A glycine, with no side chain to offer a partner, sits in a loop beside the helices that form this site on a winged helix-turn-helix transcriptional regulator from Cylindrospermopsis. The binder is a 113-residue nanobody. All structures here are predicted, and every change in binding is a computational model's judgment of those interfaces, not a measurement.

Target sequence: MPTSLHTTSYLMAQTFHALSDPIRIAVIELLRHRELCVCDLCNALGISQSKLSFHLKILKQTSLVVNRQEGRWIYYSLNLGQFQILEQYLQDIRVNSPVLPLTSFCE

Starting nanobody: DVQLQASGGGSVQAGGSLRLSCVASQNTSSFIVEGWYRQVPGSQRERVALIIFGGIDYAGSVEGRFTISRDNAKNSIYLQMNNLKPEDSAVYYCRAVRRRIYWGQGTQVTVSS

Predicted starting complex, target first:
């Protein structure tokens, strides 16, 4: 019995929701090269710190990014393990979804 | 490195229109952020209009009057400025972000009452 399947699907939906925003994708693209502090991200994106904080919260809640504090600065970086989980989910759909004989859910 | 060349500034009466252009030395589709800032002497540069990974964001003071657009074939972004007001007078800078921040040189916009 797959005890984690429902939980995995809910977390997966939240993670795809986090990715479905241009600002959040831009944050991810900026972080591909190195970790950046909140100030660097604000400057690069041209948005306010409060607007950026909203998006970082969403990315952090879904574990797409992690942060660390160094002195008074908070640095963000990608969580590549979470990206591997997304990759595995999509790969499983592509590889393990054979077309089966007709079964109707409209009865 | 990316070089940005801004043009299209000039003098216009209030209510008039101008179109700014910014040509990049490389393909503009690879920028994470691109757009326009403006500056009056003695003030910081302020955001005017941005394209953030395909999403468009305007400063409240210009929304409905200004339109940012991109022409990938010409490696260019544009700022169409309609219903110009004296408070829109500033030096306008194009800006792009990839692995670093790139600025164009400014182009002066002067709106007389």
């Amino acid at each position: 019995m797959p005890t984690s399947l429902h939980t995995t699907s809910y977390l997966m939906a939240q993670t795809f929701h986090a990715l479905s925003d241009p600002i959040r994708i831009a944050v991810i693209e900026l972080l591909r090269h190195r970790e950046l502090c909140v100030c660097d991200l604000c400057n690069a994106l041209g948005i306010s710190q409060s607007k950026l904080s909203f998006h970082l919260k969403i990315l952090k809640q879904t574990s797409l990014v992690v942060n660390r504090q160094e002195g008074r600065w908070i640095y963000y970086s990608l969580n590549l393990g979470q990206f591997q989980i997304l990759e595995q989910y999509l790969q499983d759909i592509r590889v393990n979804s054979p077309v089966l004989p007709l079964t109707s859910f409209c009865e | 490195d990316v070089q940005l060349q801004a043009s299209g500034g000039g003098s216009v009466q209030a209510g008039g229109s101008l179109r700014l252009s910014c040509v990049a030395s490389q393909n503009t589709s690879s920028f994470i952020v691109e757009g326009w800032y403006r500056q009056v002497p003695g003030s910081q540069r302020e955001r005017v209009a941005l394209i953030i990974f395909g999403g468009i964001d305007y400063a409240g003071s210009v929304e409905g009057r200004f339109t940012i657009s991109r022409d990938n074939a010409k490696n260019s972004i544009y700022l169409q400025m309609n219903n110009l007001k004296p408070e829109d007078s500033a030096v306008y800078y194009c800006r792009a972000v990839r692995r670093r921040i790139y600025w164009g040189q400014g182009t002066q916009v002067t709106v007389s009452s």

Numbering runs sequentially along each chain rather than by an antibody scheme, and edited residues always belong to the binder. At the start, the binder's CDR1 rests on the target's Ala26, Glu29, Leu30 and Leu45. CDR2 covers target Pro22, Ile23, Ile25, Glu29 and that glycine, Gly46, and forms a salt bridge to Lys51. CDR3 meets target His33, Asn43 and Ala44. The starting nanobody serves as the best design so far until a mutant displaces it.

The first mutant changes Gly55 to Leu in CDR2 and Val97 to Tyr in CDR3. The glycine only grazes target Pro22, while the valine sits against target Ala44. The pair comes out behind in the prediction and is dropped. The model cannot place this mutant reliably, so there are no new contacts to read. Both edits add bulk, and either could crowd the interface.

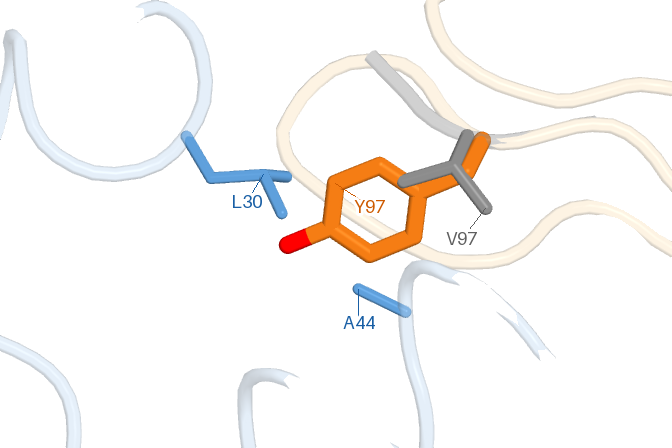
Val97 to Tyr near target Leu30 and Ala44, with the old side chain gray, the new one orange and target residues blue. Here and below, any dashes link polar atoms that lie close in one sampled model; only those that persist from model to model count as bonds in the text.

Next come Phe53 to Ser in CDR2, with Val97 to Ile and Arg98 to Tyr in CDR3. Phe53 lies on target Pro22, Ile25 and Glu29, Val97 meets Ala44, and Arg98 brushes Leu30. Together they are predicted to be strongly deleterious. No trustworthy pose emerges. Serine would leave a largely nonpolar patch uncovered, though the other edits may share the blame.

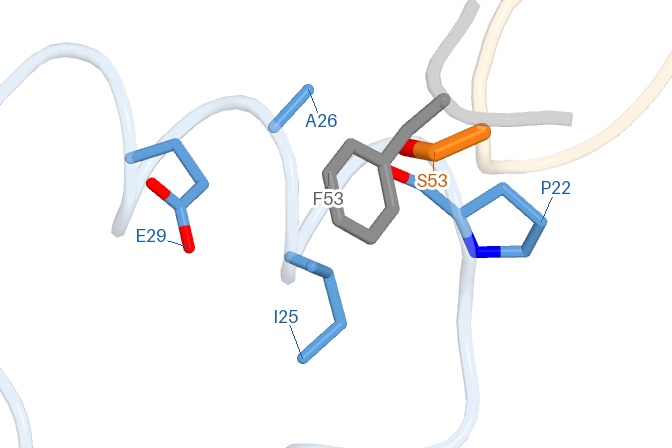
Phe53 to Ser, laid onto the earlier pose, with target Pro22, Ile25, Ala26 and Glu29.

Ile52 to Val shortens a CDR2 side chain resting on target Ile23, and Val97 to Trp enlarges the one against target Ala44. This mutant is expected to hurt badly, and its placement is uncertain. Tryptophan may need more room than valine's niche offers, but a loss of packing at position 52 could also contribute.

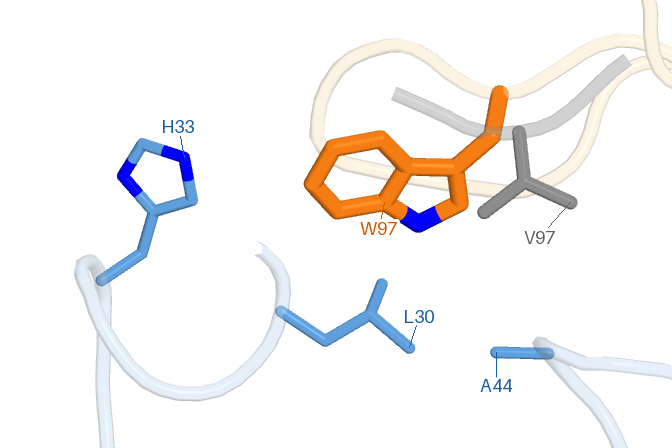
Val97 to Trp, superimposed on the earlier pose, with target Leu30, His33 and Ala44.

The following mutant combines Glu34 to Leu in CDR1, Phe53 to Arg and Gly55 to Leu. Glu34 has no stable partner on the target, Phe53 covers target Pro22, Ile25 and Glu29, and Gly55 skims Pro22. The prediction puts it far behind, without a dependable binding arrangement. Arginine might in principle pair with target Glu29, but it would also bring a charge onto proline and isoleucine, where shedding water is costly.

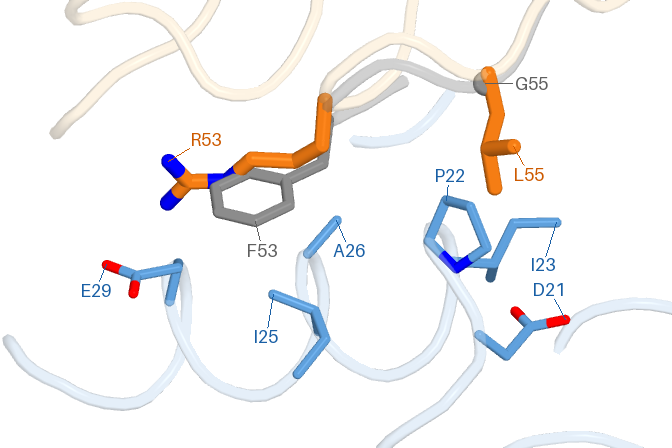
Phe53 to Arg and Gly55 to Leu, laid onto the earlier pose, near target Pro22, Ile23, Ile25 and Glu29.

Ile32 to Phe is made alone, at a CDR1 residue nestled against target Ala26, Glu29 and Leu30. The edit is predicted to be highly deleterious, and the model no longer settles on a pose. Since both side chains are hydrophobic, the likely problem is shape: a broad, rigid ring may not fit where the compact isoleucine meets the helix.

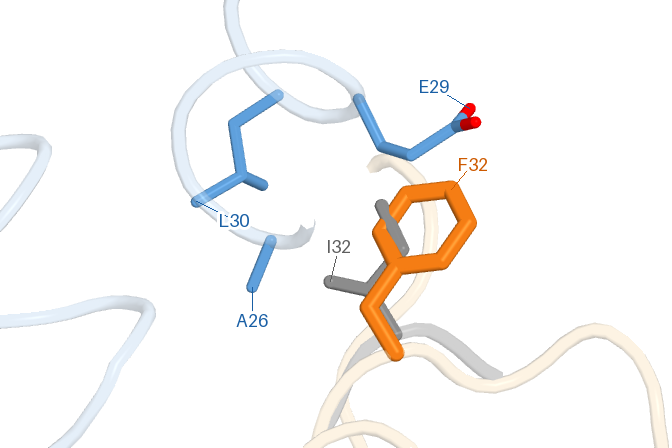
Ile32 to Phe beside target Ala26, Glu29 and Leu30.

Ile52 to Leu and Phe53 to Trp alter neighbors in CDR2, the former touching target Ile23 and the latter Pro22, Ile25 and Glu29. They come out far behind in the prediction, with no convincing complex. Both edits stay hydrophobic, which suggests that shifted branching, a larger ring, or both disturb the fit.

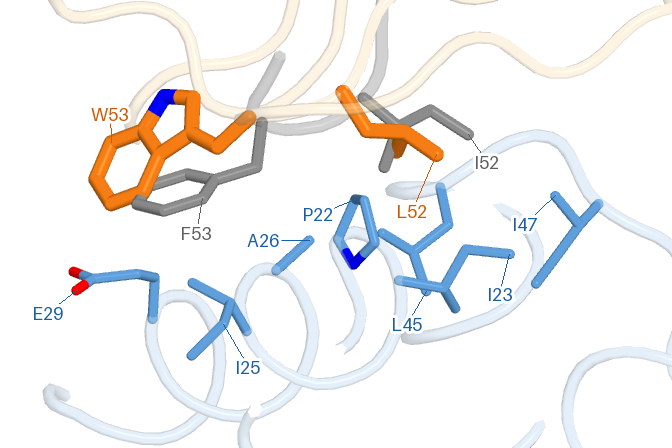
Ile52 to Leu and Phe53 to Trp near target Pro22, Ile23, Ile25 and Glu29.

Another mutant pairs Ile32 to His with Gly55 to Glu. The isoleucine contacts target Ala26, Glu29 and Leu30, and the glycine is just within reach of Pro22. A large loss of binding is expected, and the pose is unreliable. Histidine again puts a ring at position 32, this time a polar one, while glutamate adds charge near a nonpolar patch. Their effects cannot be separated.

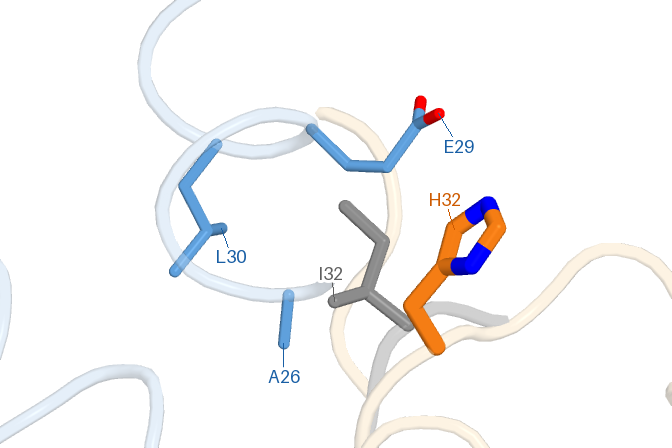
Ile32 to His, superimposed on the earlier pose, with target Ala26, Glu29 and Leu30.

Leu50 to Asp and Asp57 to Asn, both in CDR2, replace the residue lying over target Gly46 and the salt-bridge partner of target Lys51. The combination is predicted to be severely deleterious. The model offers no firm placement. Plausibly, aspartate makes a poor cover for the glycine's exposed backbone, while neutral asparagine gives up the attraction to lysine.

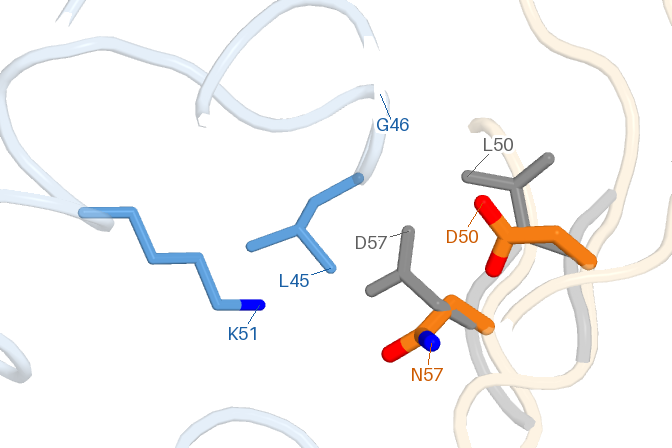
Leu50 to Asp and Asp57 to Asn with target Leu45, Gly46 and Lys51.

Ile32 to Phe now appears with Phe53 to Leu and, in CDR3, Ile101 to Arg. Ile32 and Phe53 share the target helix running from Pro22 to Leu30, and Ile101 lightly touches target Asn43. This mutant falls far behind in the prediction and lacks a credible pose. Phe32 alone does the same, so little can be learned about the other edits, beyond their failure to rescue it.

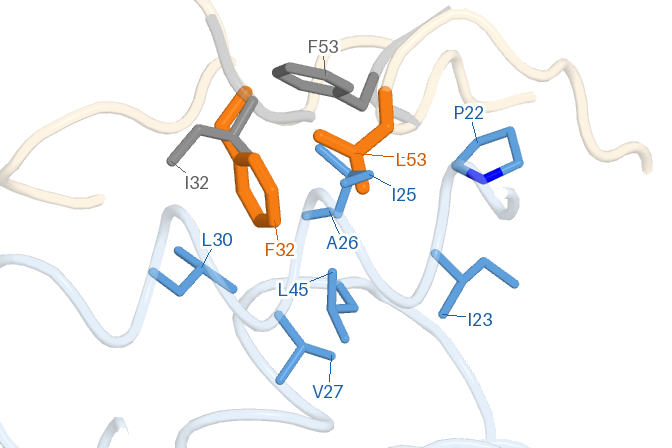
Ile32 to Phe and Phe53 to Leu, laid onto the earlier pose, near target Pro22, Ile25, Ala26 and Leu30.

Val33 to Phe is a single edit in CDR1, where the valine presses against target Leu45. It is expected to hurt greatly, and the binder's position becomes uncertain. As at position 32, the probable reason is that a tight contact has too little room for an aromatic ring.

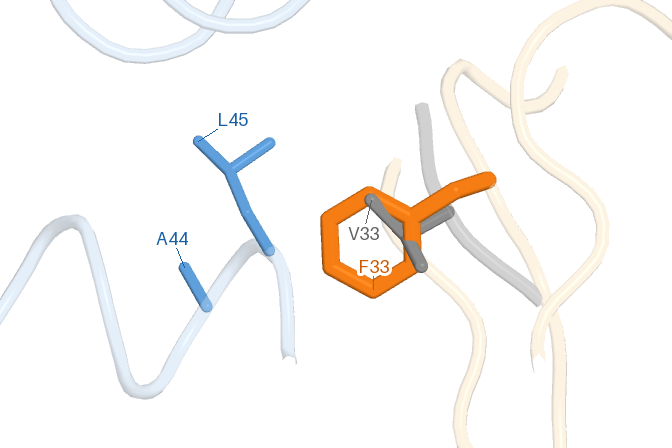
Val33 to Phe next to target Ala44 and Leu45.

Phe53 to Met is also made alone, replacing the ring that covers target Pro22, Ile25 and Glu29. It comes out ahead in the prediction and becomes the best design so far. Methionine keeps those contacts and adds target Ala26. Its flexible, unbranched chain probably follows the helix surface more closely than a flat ring can, while remaining nonpolar.

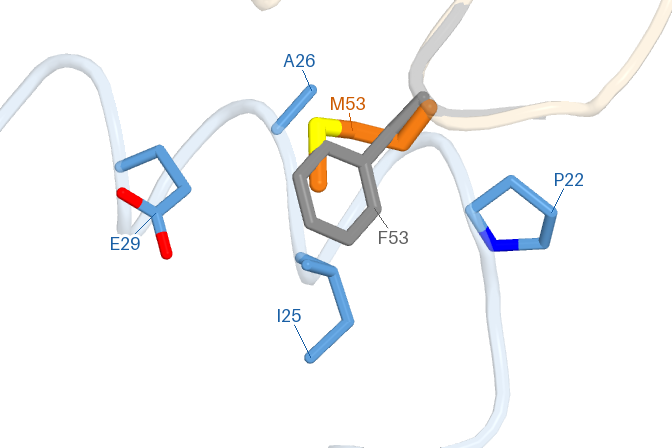
Phe53 to Met with target Pro22, Ile25, Ala26 and Glu29.

With Met53 in place, CDR3 receives Arg95 to Asn and Ile101 to Leu. Arg95 hydrogen-bonds to the backbone of target Asn43 and Ala44, and Ile101 grazes Asn43. The mutant is predicted to be deleterious and is set aside. Asn95 holds no lasting contact, and Leu101 merely brushes Asn43 and Ala44. The likelier cause is the lost hydrogen bonding: arginine can reach the carbonyls at a helix end, and asparagine appears too short.

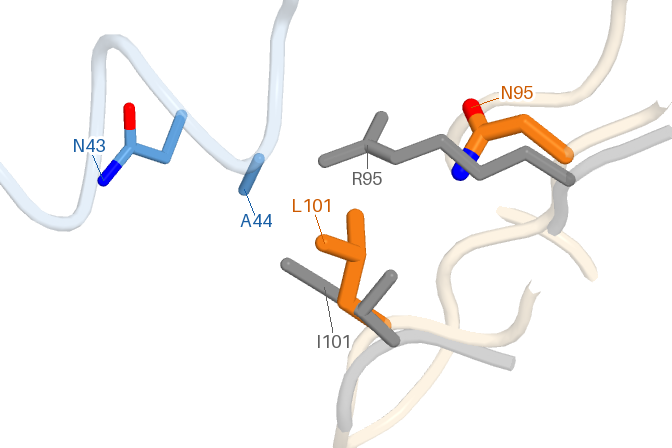
Arg95 to Asn and Ile101 to Leu beside target Asn43 and Ala44.

Asp57 to Asn returns, accompanied by Arg99 to Gln in CDR3. Asp57 pairs with target Lys51, while Arg99 lies against target His33 and makes a backbone hydrogen bond with target Arg34. These edits are expected to hurt, and neither is kept. Asn57 hardly reaches the lysine, and Gln99 retains His33 but loses the hydrogen bond. Binder Arg95 gains a hydrogen bond to target Asn43, apparently too little to offset the losses.

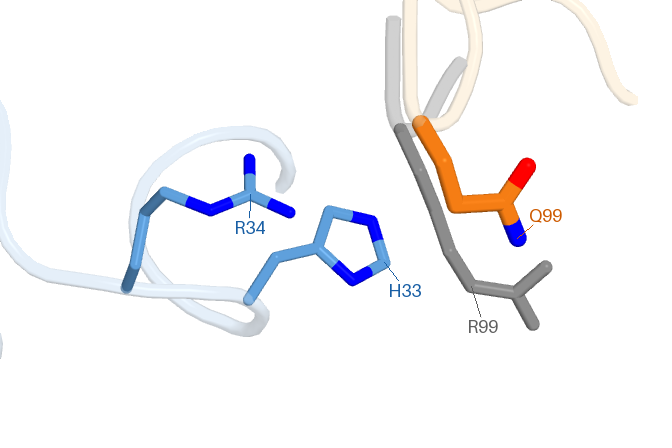
Arg99 to Gln with target His33 and Arg34.

Glu34 to Leu and Gly55 to Leu are tried on the Met53 design. Glu34 makes no consistent target contact, and Gly55 only skims target Pro22. The pair is predicted to be beneficial, giving a new best design so far. Leu55 settles onto target Pro22 and Ile23, although Met53 loses touch with Glu29. Leu34 still has no steady partner, so the added hydrophobic cover is the visible explanation, but an indirect effect of Leu34 is possible. The earlier mutant with both leucines differs only in having Arg53, which shows how strongly the model prefers methionine there. The result also casts suspicion on Tyr97 in the first mutant.

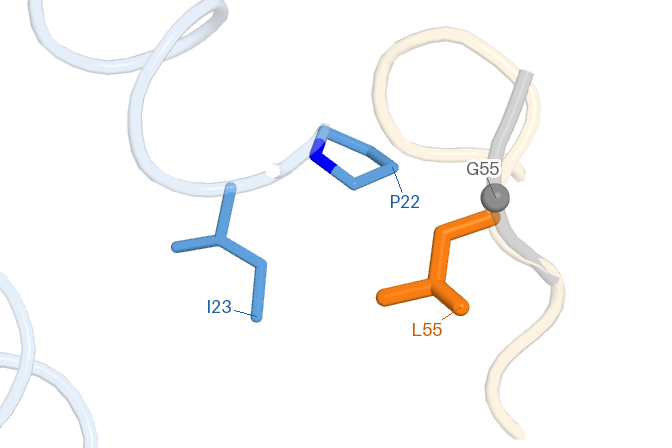
Gly55 to Leu with target Pro22 and Ile23.

Building on that design, Met53 to Glu and Arg95 to Leu replace the side chain on target Pro22, Ile25 and Ala26 and the one bonded to the backbone of target Asn43 and Ala44. The mutant lands far behind in the prediction, with no reliable pose. Glutamate would put charge on a nonpolar patch near the acidic target Glu29, and leucine's side chain cannot donate hydrogen bonds. Either could account for the result.

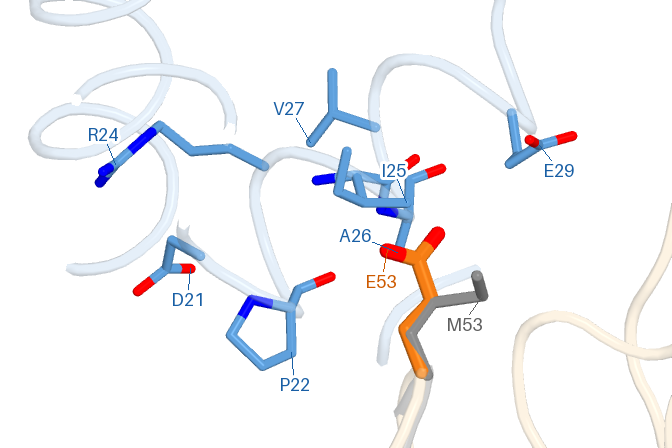
Met53 to Glu, laid onto the earlier pose, near target Pro22, Ile25, Ala26 and Glu29.

Thr28 to Ile in CDR1 comes with Arg98 to Ser and Arg100 to Asp in CDR3. Thr28 and Arg100 have no steady target contacts, and Arg98 lightly touches target Leu30 and His33. The set is expected to help, and all three edits enter the best design so far. Asp100 forms a salt bridge with target Arg34, Ser98 keeps the light contacts, and Ile28 remains without a partner. Binder Arg99 now sits close to the like charge of target Arg34. Making CDR3 less positive beside that arginine probably explains the gain, though no edit is tested alone.

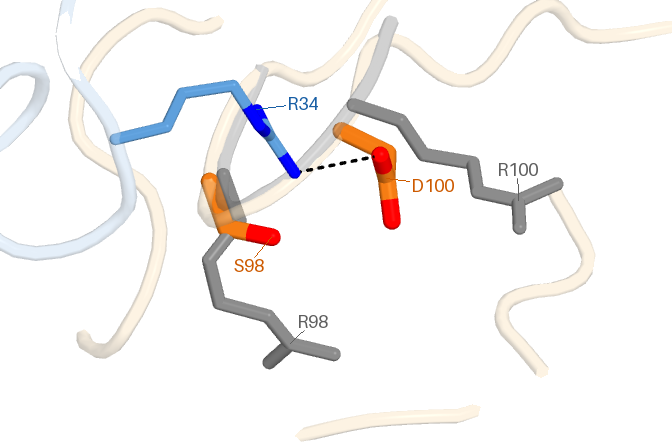
Arg98 to Ser and Arg100 to Asp with target Arg34.

Ile32 to Lys and Leu50 to Ile are then added. Ile32 rests on target Ala26, Glu29 and Leu30, and Leu50 on target Gly46. The model predicts them to be sharply deleterious and cannot dock the mutant with confidence. Lysine would bring charge into a mostly nonpolar contact, perhaps at a cost that Glu29 cannot repay, and isoleucine's different branching may also matter.

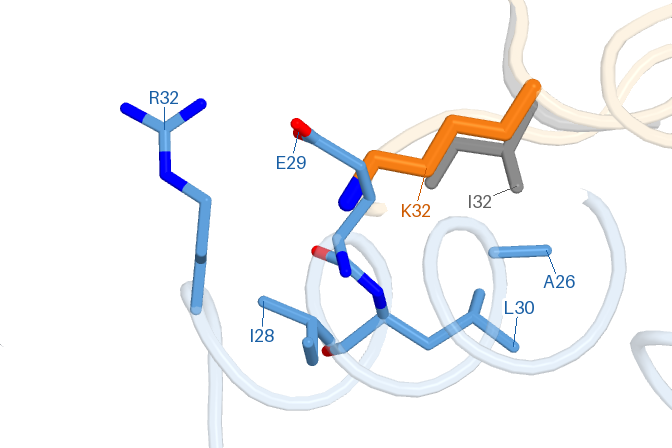
Ile32 to Lys, superimposed on the earlier pose, near target Ala26, Glu29 and Leu30.

Another mutant joins Ile52 to Phe with Arg99 to Tyr. By now Ile52 only brushes target Pro22, Ala26, Leu45 and Ile47, while Arg99 lies on target His33 and keeps its backbone hydrogen bond with Arg34, despite their like charges. The pair is expected to hurt considerably, and no dependable pose remains. Light contacts need not mean spare room, so Phe52 may wedge the surfaces apart, although Tyr99 could equally be responsible.

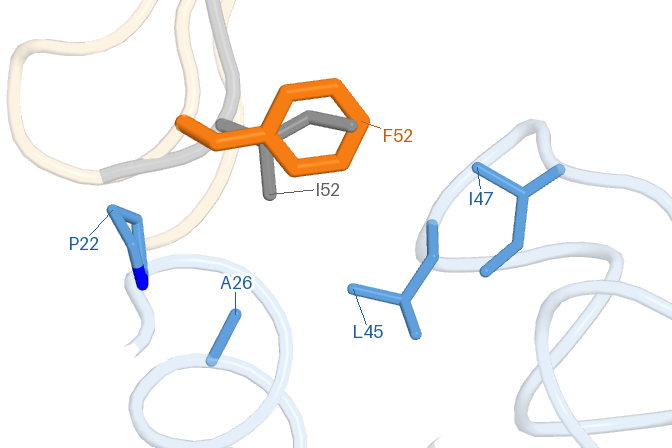
Ile52 to Phe among target Pro22, Ala26, Leu45 and Ile47.

The best design overall carries Thr28 to Ile, Glu34 to Leu, Phe53 to Met, Gly55 to Leu, Arg98 to Ser and Arg100 to Asp. It comes out far ahead of the start in the prediction, with a confidently modelled interface. There, the binder's framework Arg47 also hydrogen-bonds to the backbone of target Gly46, while the starting salt bridge from Asp57 to target Lys51 is no longer seen.

Final nanobody: DVQLQASGGGSVQAGGSLRLSCVASQNISSFIVLGWYRQVPGSQRERVALIIMGLIDYAGSVEGRFTISRDNAKNSIYLQMNNLKPEDSAVYYCRAVSRDIYWGQGTQVTVSS

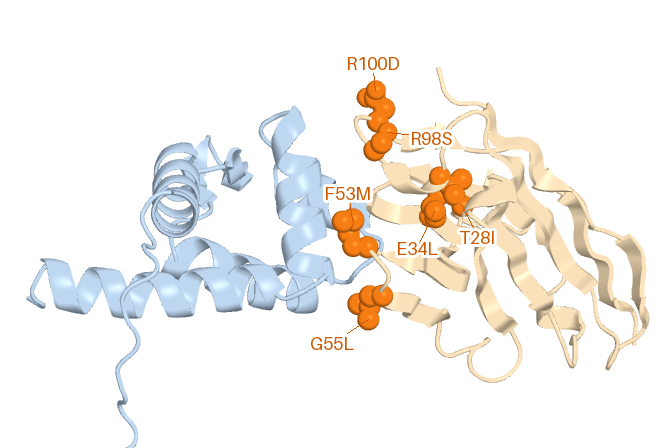
The whole final complex, with the target pale blue, the binder pale orange and side chains that differ from the start as orange spheres.

For this target, the predictions favor a close-fitting aliphatic core. Binder Ile32 sits on target Ala26, Glu29 and Leu30, Val33 on Leu45, and Leu50 on Gly46. The patch formed by target Pro22, Ile23, Ile25 and Ala26 suits a flexible methionine at binder position 53, with leucine at 55 extending the cover. Around that core, they favor a long hydrogen-bond donor, binder Arg95, for the backbone of target Asn43 and Ala44, along with Arg99 against target His33 and an acidic residue at position 100 facing target Arg34.

The clearest things to avoid are phenylalanine at binder positions 32 and 33, and arginine in place of Met53. The predictions also weigh against rings at 52 and 97, charge at 32 and 50, and small polar or acidic residues at 53, though that evidence comes only from combined edits.